User: A phenylalanine in a helix of the target, a YbhB/YbcL family Raf kinase inhibitor-like protein from Spirochaetota, lies against several side chains of a nanobody.

The target is: MIVSCPAFAHGVIPDRFGKRSKDKLHGMPTRSFAVRIEQAPVETVSYALLFDDPDAAPFCGFPWVHWTVANLTKPVIEEDGSRNNPDFIQGVNSWYEADGSQVPADYSCFGGPAPPKGTHDYRLRVWALDTTLELQPGFALAQLEHAIEGHILATVQLNARYSA

The starting nanobody is: QVQLQESGGGLVQAGGSLRLSCTYSGQTSSIFSLGWFRQAPGKERETVATIVFRGGRTQYADAVKGRFTISRDNAKDTVYLEMNSLKPEDTAVYYCASLDRDPVVGFYLNWGQGTQVTVSS

Structure prediction before any mutation:
Amino acid sequence: MIVSCPAFAHGVIPDRFGKRSKDKLHGMPTRSFAVRIEQAPVETVSYALLFDDPDAAPFCGFPWVHWTVANLTKPVIEEDGSRNNPDFIQGVNSWYEADGSQVPADYSCFGGPAPPKGTHDYRLRVWALDTTLELQPGFALAQLEHAIEGHILATVQLNARYSA
Amino acid sequence: QVQLQESGGGLVQAGGSLRLSCTYSGQTSSIFSLGWFRQAPGKERETVATIVFRGGRTQYADAVKGRFTISRDNAKDTVYLEMNSLKPEDTAVYYCASLDRDPVVGFYLNWGQGTQVTVSS
């Protein structure tokens, strides 16, 4: 299986997807990058995706979840596809704080790289799955991780950097 | 704006213990997490321990796991670093830093002035 992401092609995520983007909601960058999947196993029914920052853990106590996708059935997400009529479901990103002041739907989407210090190595993991998943919009990362167990046909990881 | 004040540093013999305190004040509702960082002479500043304010989740650098404990006392607006079984390699200036949320710029770090910890053999 081959995953192509133009935002990762040069090892550095372009600024339009991150901290220096003009596309923001309450300080969160909202413009998602394009993802293309080729040569998936023939048994593939759906794809799942996790975009995260493990280098955030020293600052925020855990790997920062930037984007989760489930039940993607087409092998393509176009640029800005997170907020432009997606035909897949999305989980909450780590910008969401369950303190009652935020609307979960505003954070069930892509939230771009915004490291507070240094240069972080961001991970994009894509799974080909033999099923669709019983998840609702706004799912937590733990629910995705549990739901994919026993259904994974292939896994691809891409890495790219973004600086504070 | 958040203000951070470290205290509790000093000189201690190897195997000894110290407790560092970081008192936070000002616009403290913006704090997402608070961490301890350290910088030895000629080295880059490194993470020691972090506590997330919502839920109290903690994280430790491998070098300090099992020896150091981070905790928060909400009544005193203070985060502590309990340092046990200290080694000469723990000698550094220790900094408190908060990860603050701003509705325009997003997340940013706010640093204290530091406190010296010296561990002698």

What surrounds that ring?

Reply: It is the target's Phe59, met by binder Phe37, Leu99 and Leu109. Nearby, binder Phe32 rests on the target's Cys60, Phe62, Trp64 and Glu97. Nanobody numbering is sequential. All structures and effects here are computed by prediction, not measured. Each step modifies the template, meaning the best design so far.

User: Binder Arg101, in CDR3, packs against the target's Trp95, hydrogen-bonds to its backbone and forms a salt bridge with Glu97. How does affinity compare after p.Arg101Phe?

Reply: Predicted affinity is higher, so this becomes the template. Phe101 lies against the target's Gly27 and Trp95. Aromatic packing beside the tryptophan probably outweighs the lost polar bonds.

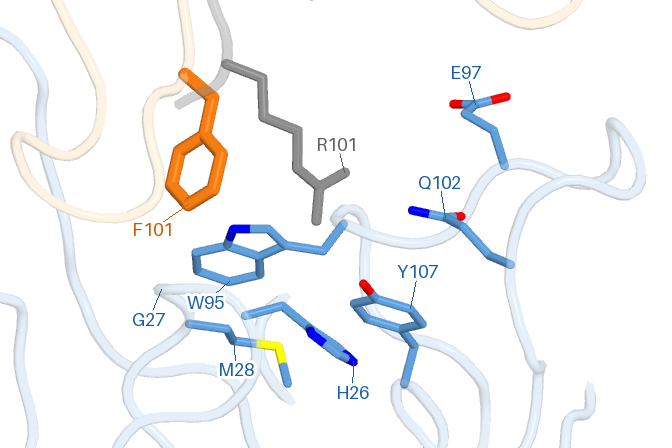
The replacement p.Arg101Phe near target Gly27, Trp95 and Glu97, with the old side chain gray, the new one orange and target residues blue. Dashes in these pictures mark polar contacts in a single prediction; the text goes by what most predictions agree on, which may be fewer bonds.

User: Binder Gly55 in CDR2 has no lasting contact. In CDR3, Pro103 grazes the target's His26 and Gly27, and Phe107 covers Trp64, Trp95, Ala114 and Pro116. Does p.Gly55Ser/p.Pro103Arg/p.Phe107Met weaken binding?

Reply: No, predicted binding is stronger, and all three carry forward. Ser55 hydrogen-bonds to the target's Glu97, Arg103 meets His26 and forms a salt bridge with Asp99, and Met107 keeps both tryptophans. New partners for the acidic residues may help, though the credit cannot be divided.

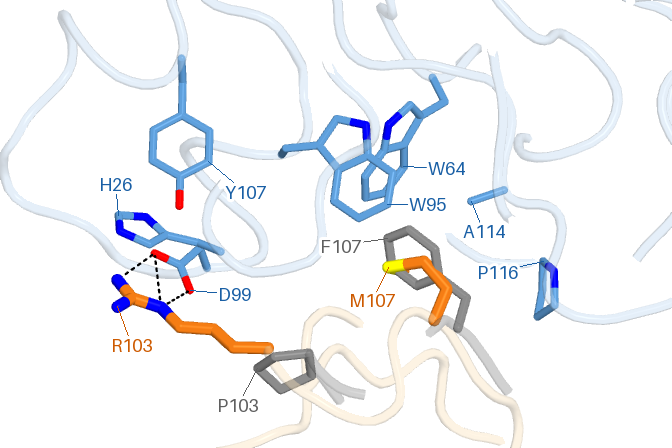
The replacements p.Pro103Arg/p.Phe107Met with target His26, Trp64, Trp95 and Asp99.

User: In the binder's CDR3, Val104 makes no steady contact, Tyr108 brushes the target's Pro116, and Leu109 packs against Phe59 and Pro116. Does p.Val104Thr/p.Tyr108Ser/p.Leu109Val favour binding or disfavour it?

Reply: The prediction favours it, making this the template. Each new residue keeps its predecessor's contact pattern, while binder Met107 now reaches the target's Pro116. Smaller neighbours might let the loop settle, but the contacts explain little.

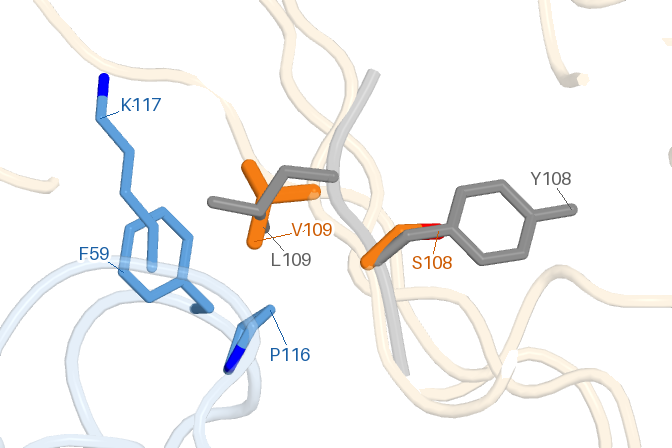
The replacements p.Tyr108Ser/p.Leu109Val with target Phe59, Pro116 and Lys117.

User: Binder Phe32, in CDR1, now nestles among the target's Cys60, Phe62, Trp64, Glu97 and Ala98. Arg57 in CDR2 meets Phe62 and pairs with Glu97, and Ser108 skims Pro116. Where does p.Phe32Tyr/p.Arg57His/p.Ser108Glu leave affinity?

Reply: Far lower in the prediction, so the template stays. Tyr32 keeps the packing and hydrogen-bonds to the target's Glu97, and Glu108 still skims Pro116. His57 loses the salt bridge, and binder Met107 leaves Trp95. Removing positive charge and adding negative may suit this acidic site poorly, but no replacement is isolated.

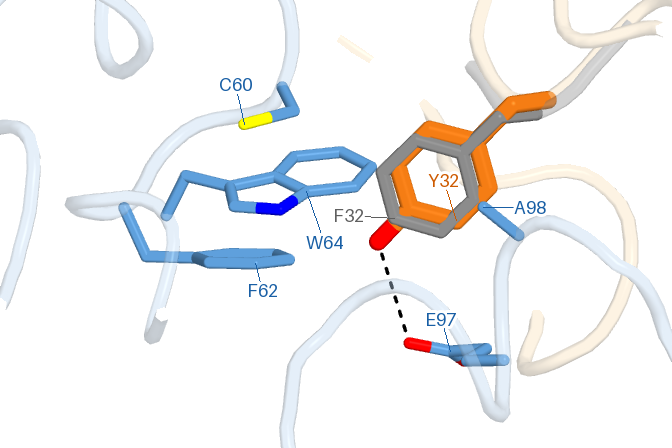
The replacement p.Phe32Tyr among target Cys60, Phe62, Trp64, Glu97 and Ala98.

User: Binder Arg54, in CDR2, hydrogen-bonds to the target's backbone at Glu97 and Ala98 and touches Gly100. Arg103 meets His26 and Asp99, and Val109 meets Phe59 and Pro116. Is the binder weaker with p.Arg54Lys/p.Arg103Ile/p.Val109Asn?

Reply: Yes, it is predicted to be much weaker, and is set aside. Lys54 only skirts the target's Glu97 to Gly100, Ile103 keeps His26 without the salt bridge, and Asn109 puts a polar amide against Phe59 and Pro116. Any of these could be costly.

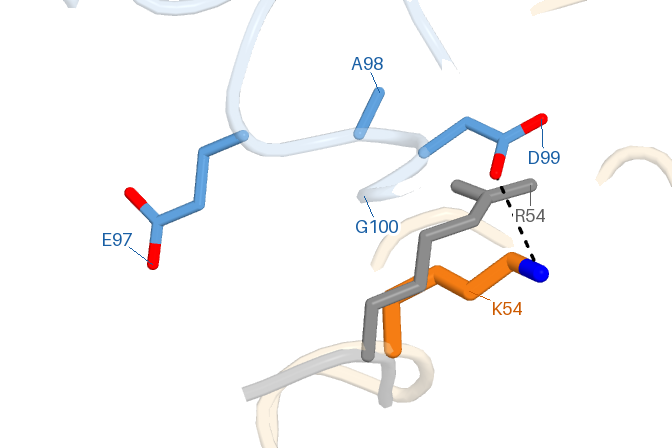
The replacement p.Arg54Lys beside target Glu97, Ala98, Asp99 and Gly100.

User: Does p.Phe32Trp alone help or hinder, at the binder position enclosed by the target's Cys60, Phe62, Trp64, Glu97 and Ala98?

Reply: It greatly hinders modelled binding and is dropped. No reliable arrangement of the complex emerges, so new contacts cannot be described. The larger indole may simply not fit.

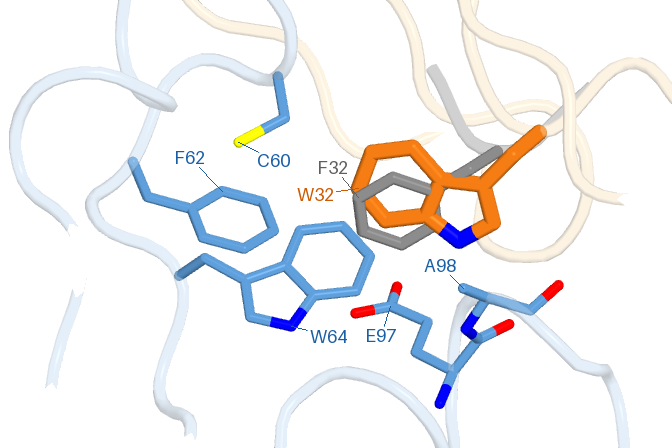
The replacement p.Phe32Trp with target Cys60, Phe62, Trp64, Glu97 and Ala98.

User: With the same ring in the same pocket as the reference, how does p.Phe32Leu compare?

Reply: Its computed affinity is far lower, and the template keeps Phe32. Of the pocket's target residues, Leu32 retains only Ala98. Since a larger and a smaller side chain both fare badly, the pocket seems to need phenylalanine's size and flat shape.

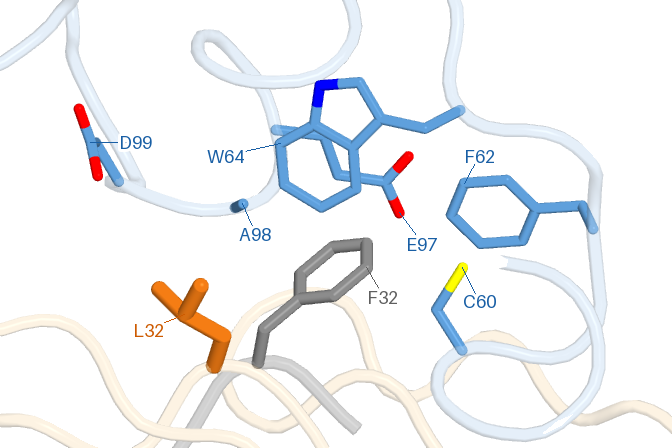
The replacement p.Phe32Leu with target Cys60, Phe62, Trp64, Glu97 and Ala98.

User: Binder Phe101 now touches the target's Trp95, Ala98 and Asp99. Met107 touches Trp64, Trp95 and Pro116, and Val109 touches Phe59 and Pro116. Does p.Phe101Arg/p.Met107Phe/p.Val109Phe weaken binding?

Reply: Yes, sharply in the prediction, so it is not kept. Arg101 regains its bonds to the target's Trp95 and Glu97, Phe107 misses Pro116, and Phe109 keeps the valine's partners. Binder Phe32, Ser33 and Phe37 each lose some packing. The added bulk may shift the interface, and the result fits the earlier preference for Phe101.

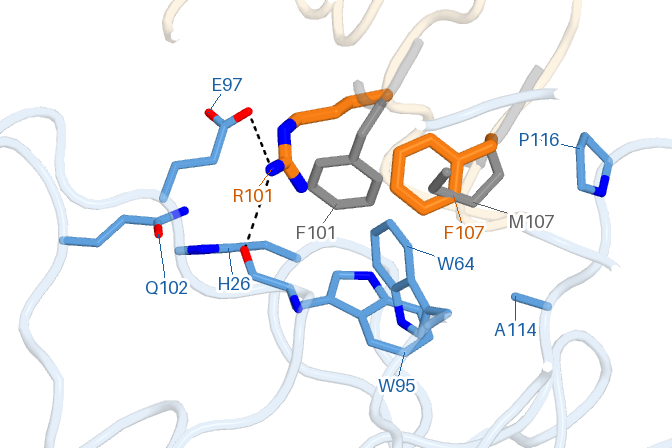
The replacements p.Phe101Arg/p.Met107Phe with target Trp64, Trp95, Glu97 and Pro116.

User: Binder Thr50, in CDR2, sits against the target's Phe59 and Cys60. Arg103 holds His26 and Asp99, and Val109 meets Phe59 and Pro116. Is p.Thr50Gln/p.Arg103Ile/p.Val109Ile favourable or unfavourable?

Reply: Strongly unfavourable as modelled, leaving the template unchanged. The binder's placement is too uncertain to read contacts. Glutamine may crowd the target's helix, and isoleucine cannot form a salt bridge with Asp99, but the cause is unresolved.

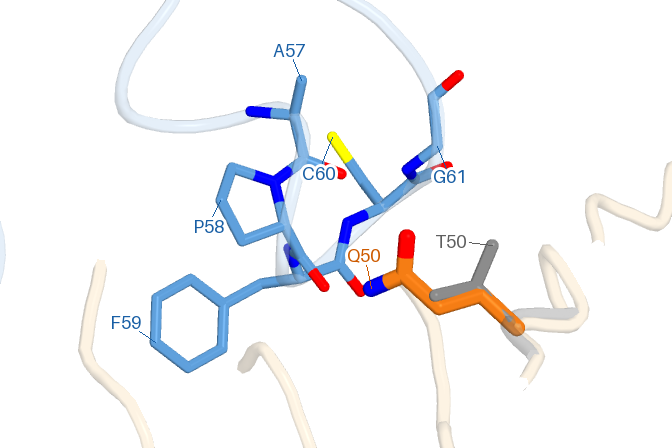
The replacement p.Thr50Gln, laid onto the template's pose, beside target Pro58, Phe59 and Cys60.

User: Binder Thr50 and CDR3's Leu99 both press on the target's Phe59 and Cys60, while Arg54 bonds to the backbone of Glu97 and Ala98. What happens to affinity with p.Thr50Asp/p.Arg54Gln/p.Leu99Tyr?

Reply: It is expected to fall steeply, so the template stands. The prediction finds no dependable binding position. Burying a charge and a larger ring beside the target's Phe59 could be responsible, as could losing the arginine.

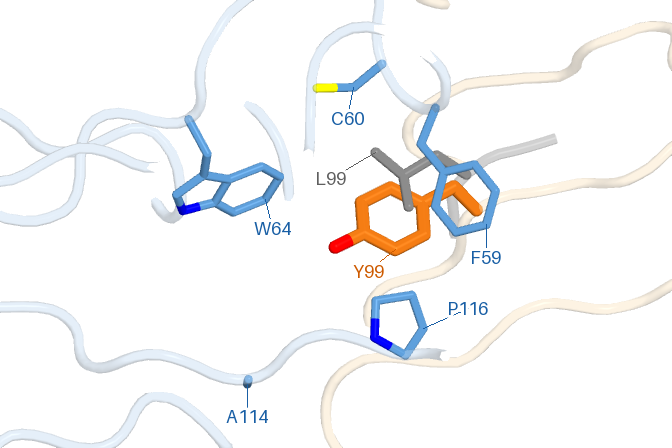
The replacement p.Leu99Tyr with target Phe59, Cys60, Trp64 and Pro116.

User: Binder Leu34, in CDR1, has no steady contact with the target. Does p.Leu34Val make a weaker binder?

Reply: No, a stronger one by prediction, and it becomes the template. Val34 only grazes the target's Phe59, which hardly explains the gain. It may act within the nanobody, adjusting how neighbouring Phe32 and Ser33 are presented.

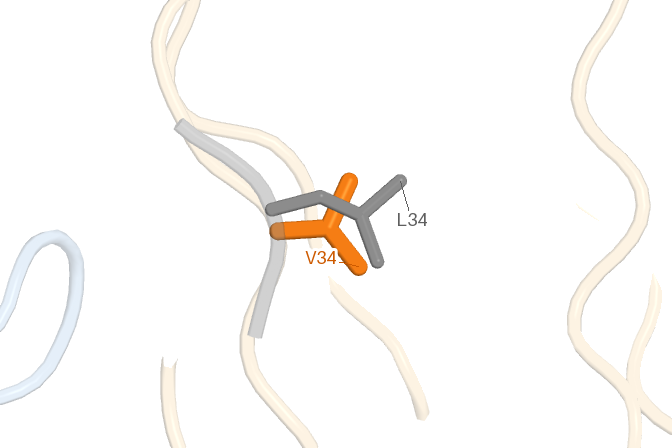
The replacement p.Leu34Val, with no target residue close enough to be drawn.

User: Binder Phe32 fills its pocket, Leu99 lies on the target's Phe59 and Cys60, and Phe101 lies on Trp95, Ala98 and Asp99. Does p.Phe32Leu/p.Leu99Tyr/p.Phe101Val favour binding or disfavour it?

Reply: The prediction heavily disfavours it, and nothing carries forward. Leu32 keeps most of the pocket this time but misses the target's Cys60, Tyr99 adds Trp64 and Pro116, and Val101 loses Asp99. Leu32 already fares badly alone, and the tyrosine's wider reach evidently does not rescue the combination.

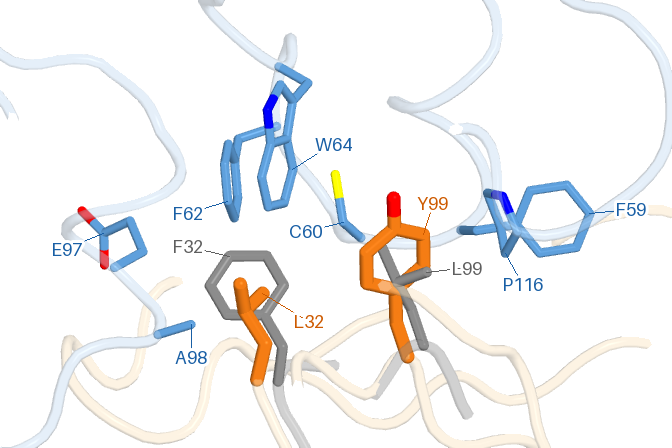
The replacements p.Phe32Leu/p.Leu99Tyr with target Phe59, Cys60, Phe62, Trp64 and Pro116.

User: Binder Val34 brushes the target's Phe59, Leu99 packs against Phe59 and Cys60, and Ser108 skims Pro116. How does affinity compare after p.Val34Thr/p.Leu99Met/p.Ser108Lys?

Reply: Predicted affinity is much lower, so the template remains. Thr34 has no lasting contact, Met99 loses the target's Cys60, and Lys108 still skims Pro116. Binder Phe32 also parts from Cys60, Phe62 and Glu97, suggesting that the pocket is disturbed indirectly.

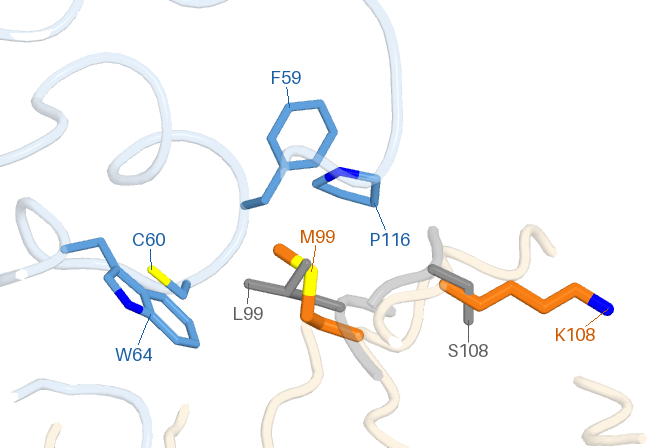
The replacements p.Leu99Met/p.Ser108Lys with target Phe59, Cys60, Trp64 and Pro116.

User: Binder Val34 brushes the target's Phe59, Arg103 engages His26 and Asp99, and Met107 spans Trp64, Trp95 and Pro116. Does restoring the starting residues with p.Val34Leu/p.Arg103Pro/p.Met107Phe weaken binding?

Reply: Yes, by a wide predicted margin, so it is discarded. Leu34 loses touch with the target and Pro103 gives up the salt bridge, although Phe107 adds Ala114. Binder Phe32 leaves Cys60 and Phe62, and Ser33 loses its hydrogen bond to Phe59's backbone. These losses probably outweigh the added packing.

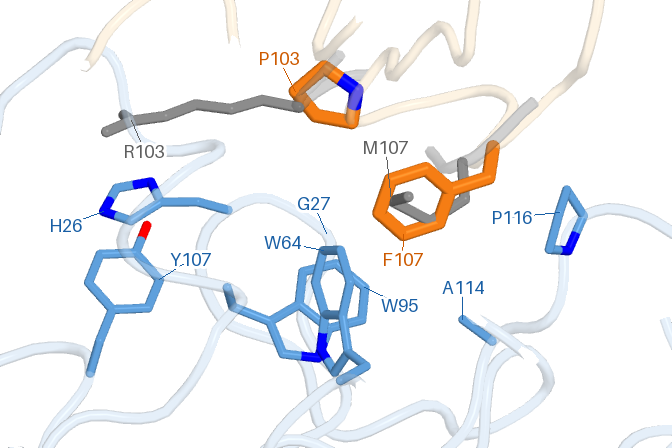
The replacements p.Arg103Pro/p.Met107Phe with target His26, Trp64, Trp95, Ala114 and Pro116.

User: Binder Gly35, in CDR1, makes only glancing contact with the target's Phe59. Does p.Gly35Ile help or hinder?

Reply: It severely hinders computed binding and is not adopted. Ile35 does pack against Phe59, but binder Ser33 loses the target's Cys60, and Phe37 and Thr47 lose packing and a hydrogen bond, respectively, at Pro58. Glycine probably leaves room that the target's ring needs.

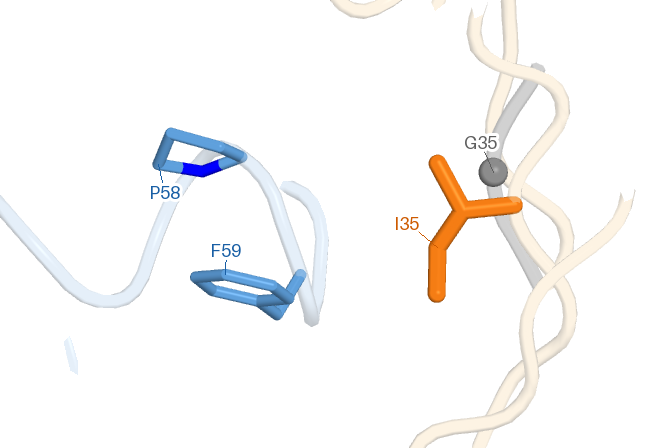
The replacement p.Gly35Ile beside target Pro58 and Phe59.

User: Which design is best overall?

Reply: The template formed by p.Leu34Val, which also carries the replacements from the first three steps. It is predicted to bind far better than the start, with a confidently modelled interface.

Its sequence is: QVQLQESGGGLVQAGGSLRLSCTYSGQTSSIFSVGWFRQAPGKERETVATIVFRSGRTQYADAVKGRFTISRDNAKDTVYLEMNSLKPEDTAVYYCASLDFDRTVGMSVNWGQGTQVTVSS

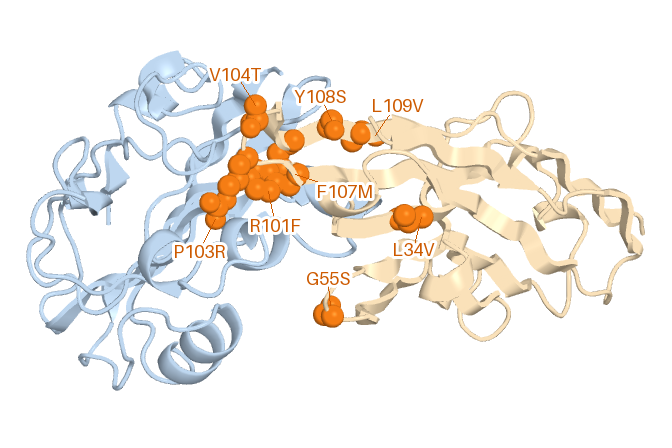
The whole final complex, with the target pale blue, the binder pale orange and side chains that differ from the start as orange spheres.

User: What does this target want from a binder?

Reply: The predictions favour a close-fitting cradle for the target's Phe59, formed by binder Phe37, Thr50, Leu99, Val109 and Trp111, with Gly35 leaving space and Val34 alongside. Binder Ser33 and Thr47 hydrogen-bond to the backbone of that target helix.

They also favour phenylalanine at binder position 32, against the target's Cys60, Phe62 and Trp64, and at 101, against Trp95. With less certainty, because these are tested only in combination, they favour Met107 across the target's tryptophans, and Ser55 and arginines at 54, 57 and 103 around its acidic Glu97 and Asp99.

Avoid resizing binder Phe32 or filling the space at Gly35. Be wary of extra bulk or polarity around the target's Phe59 and of removing those arginines. An added contact can come with weaker predicted binding when neighbouring ones are lost.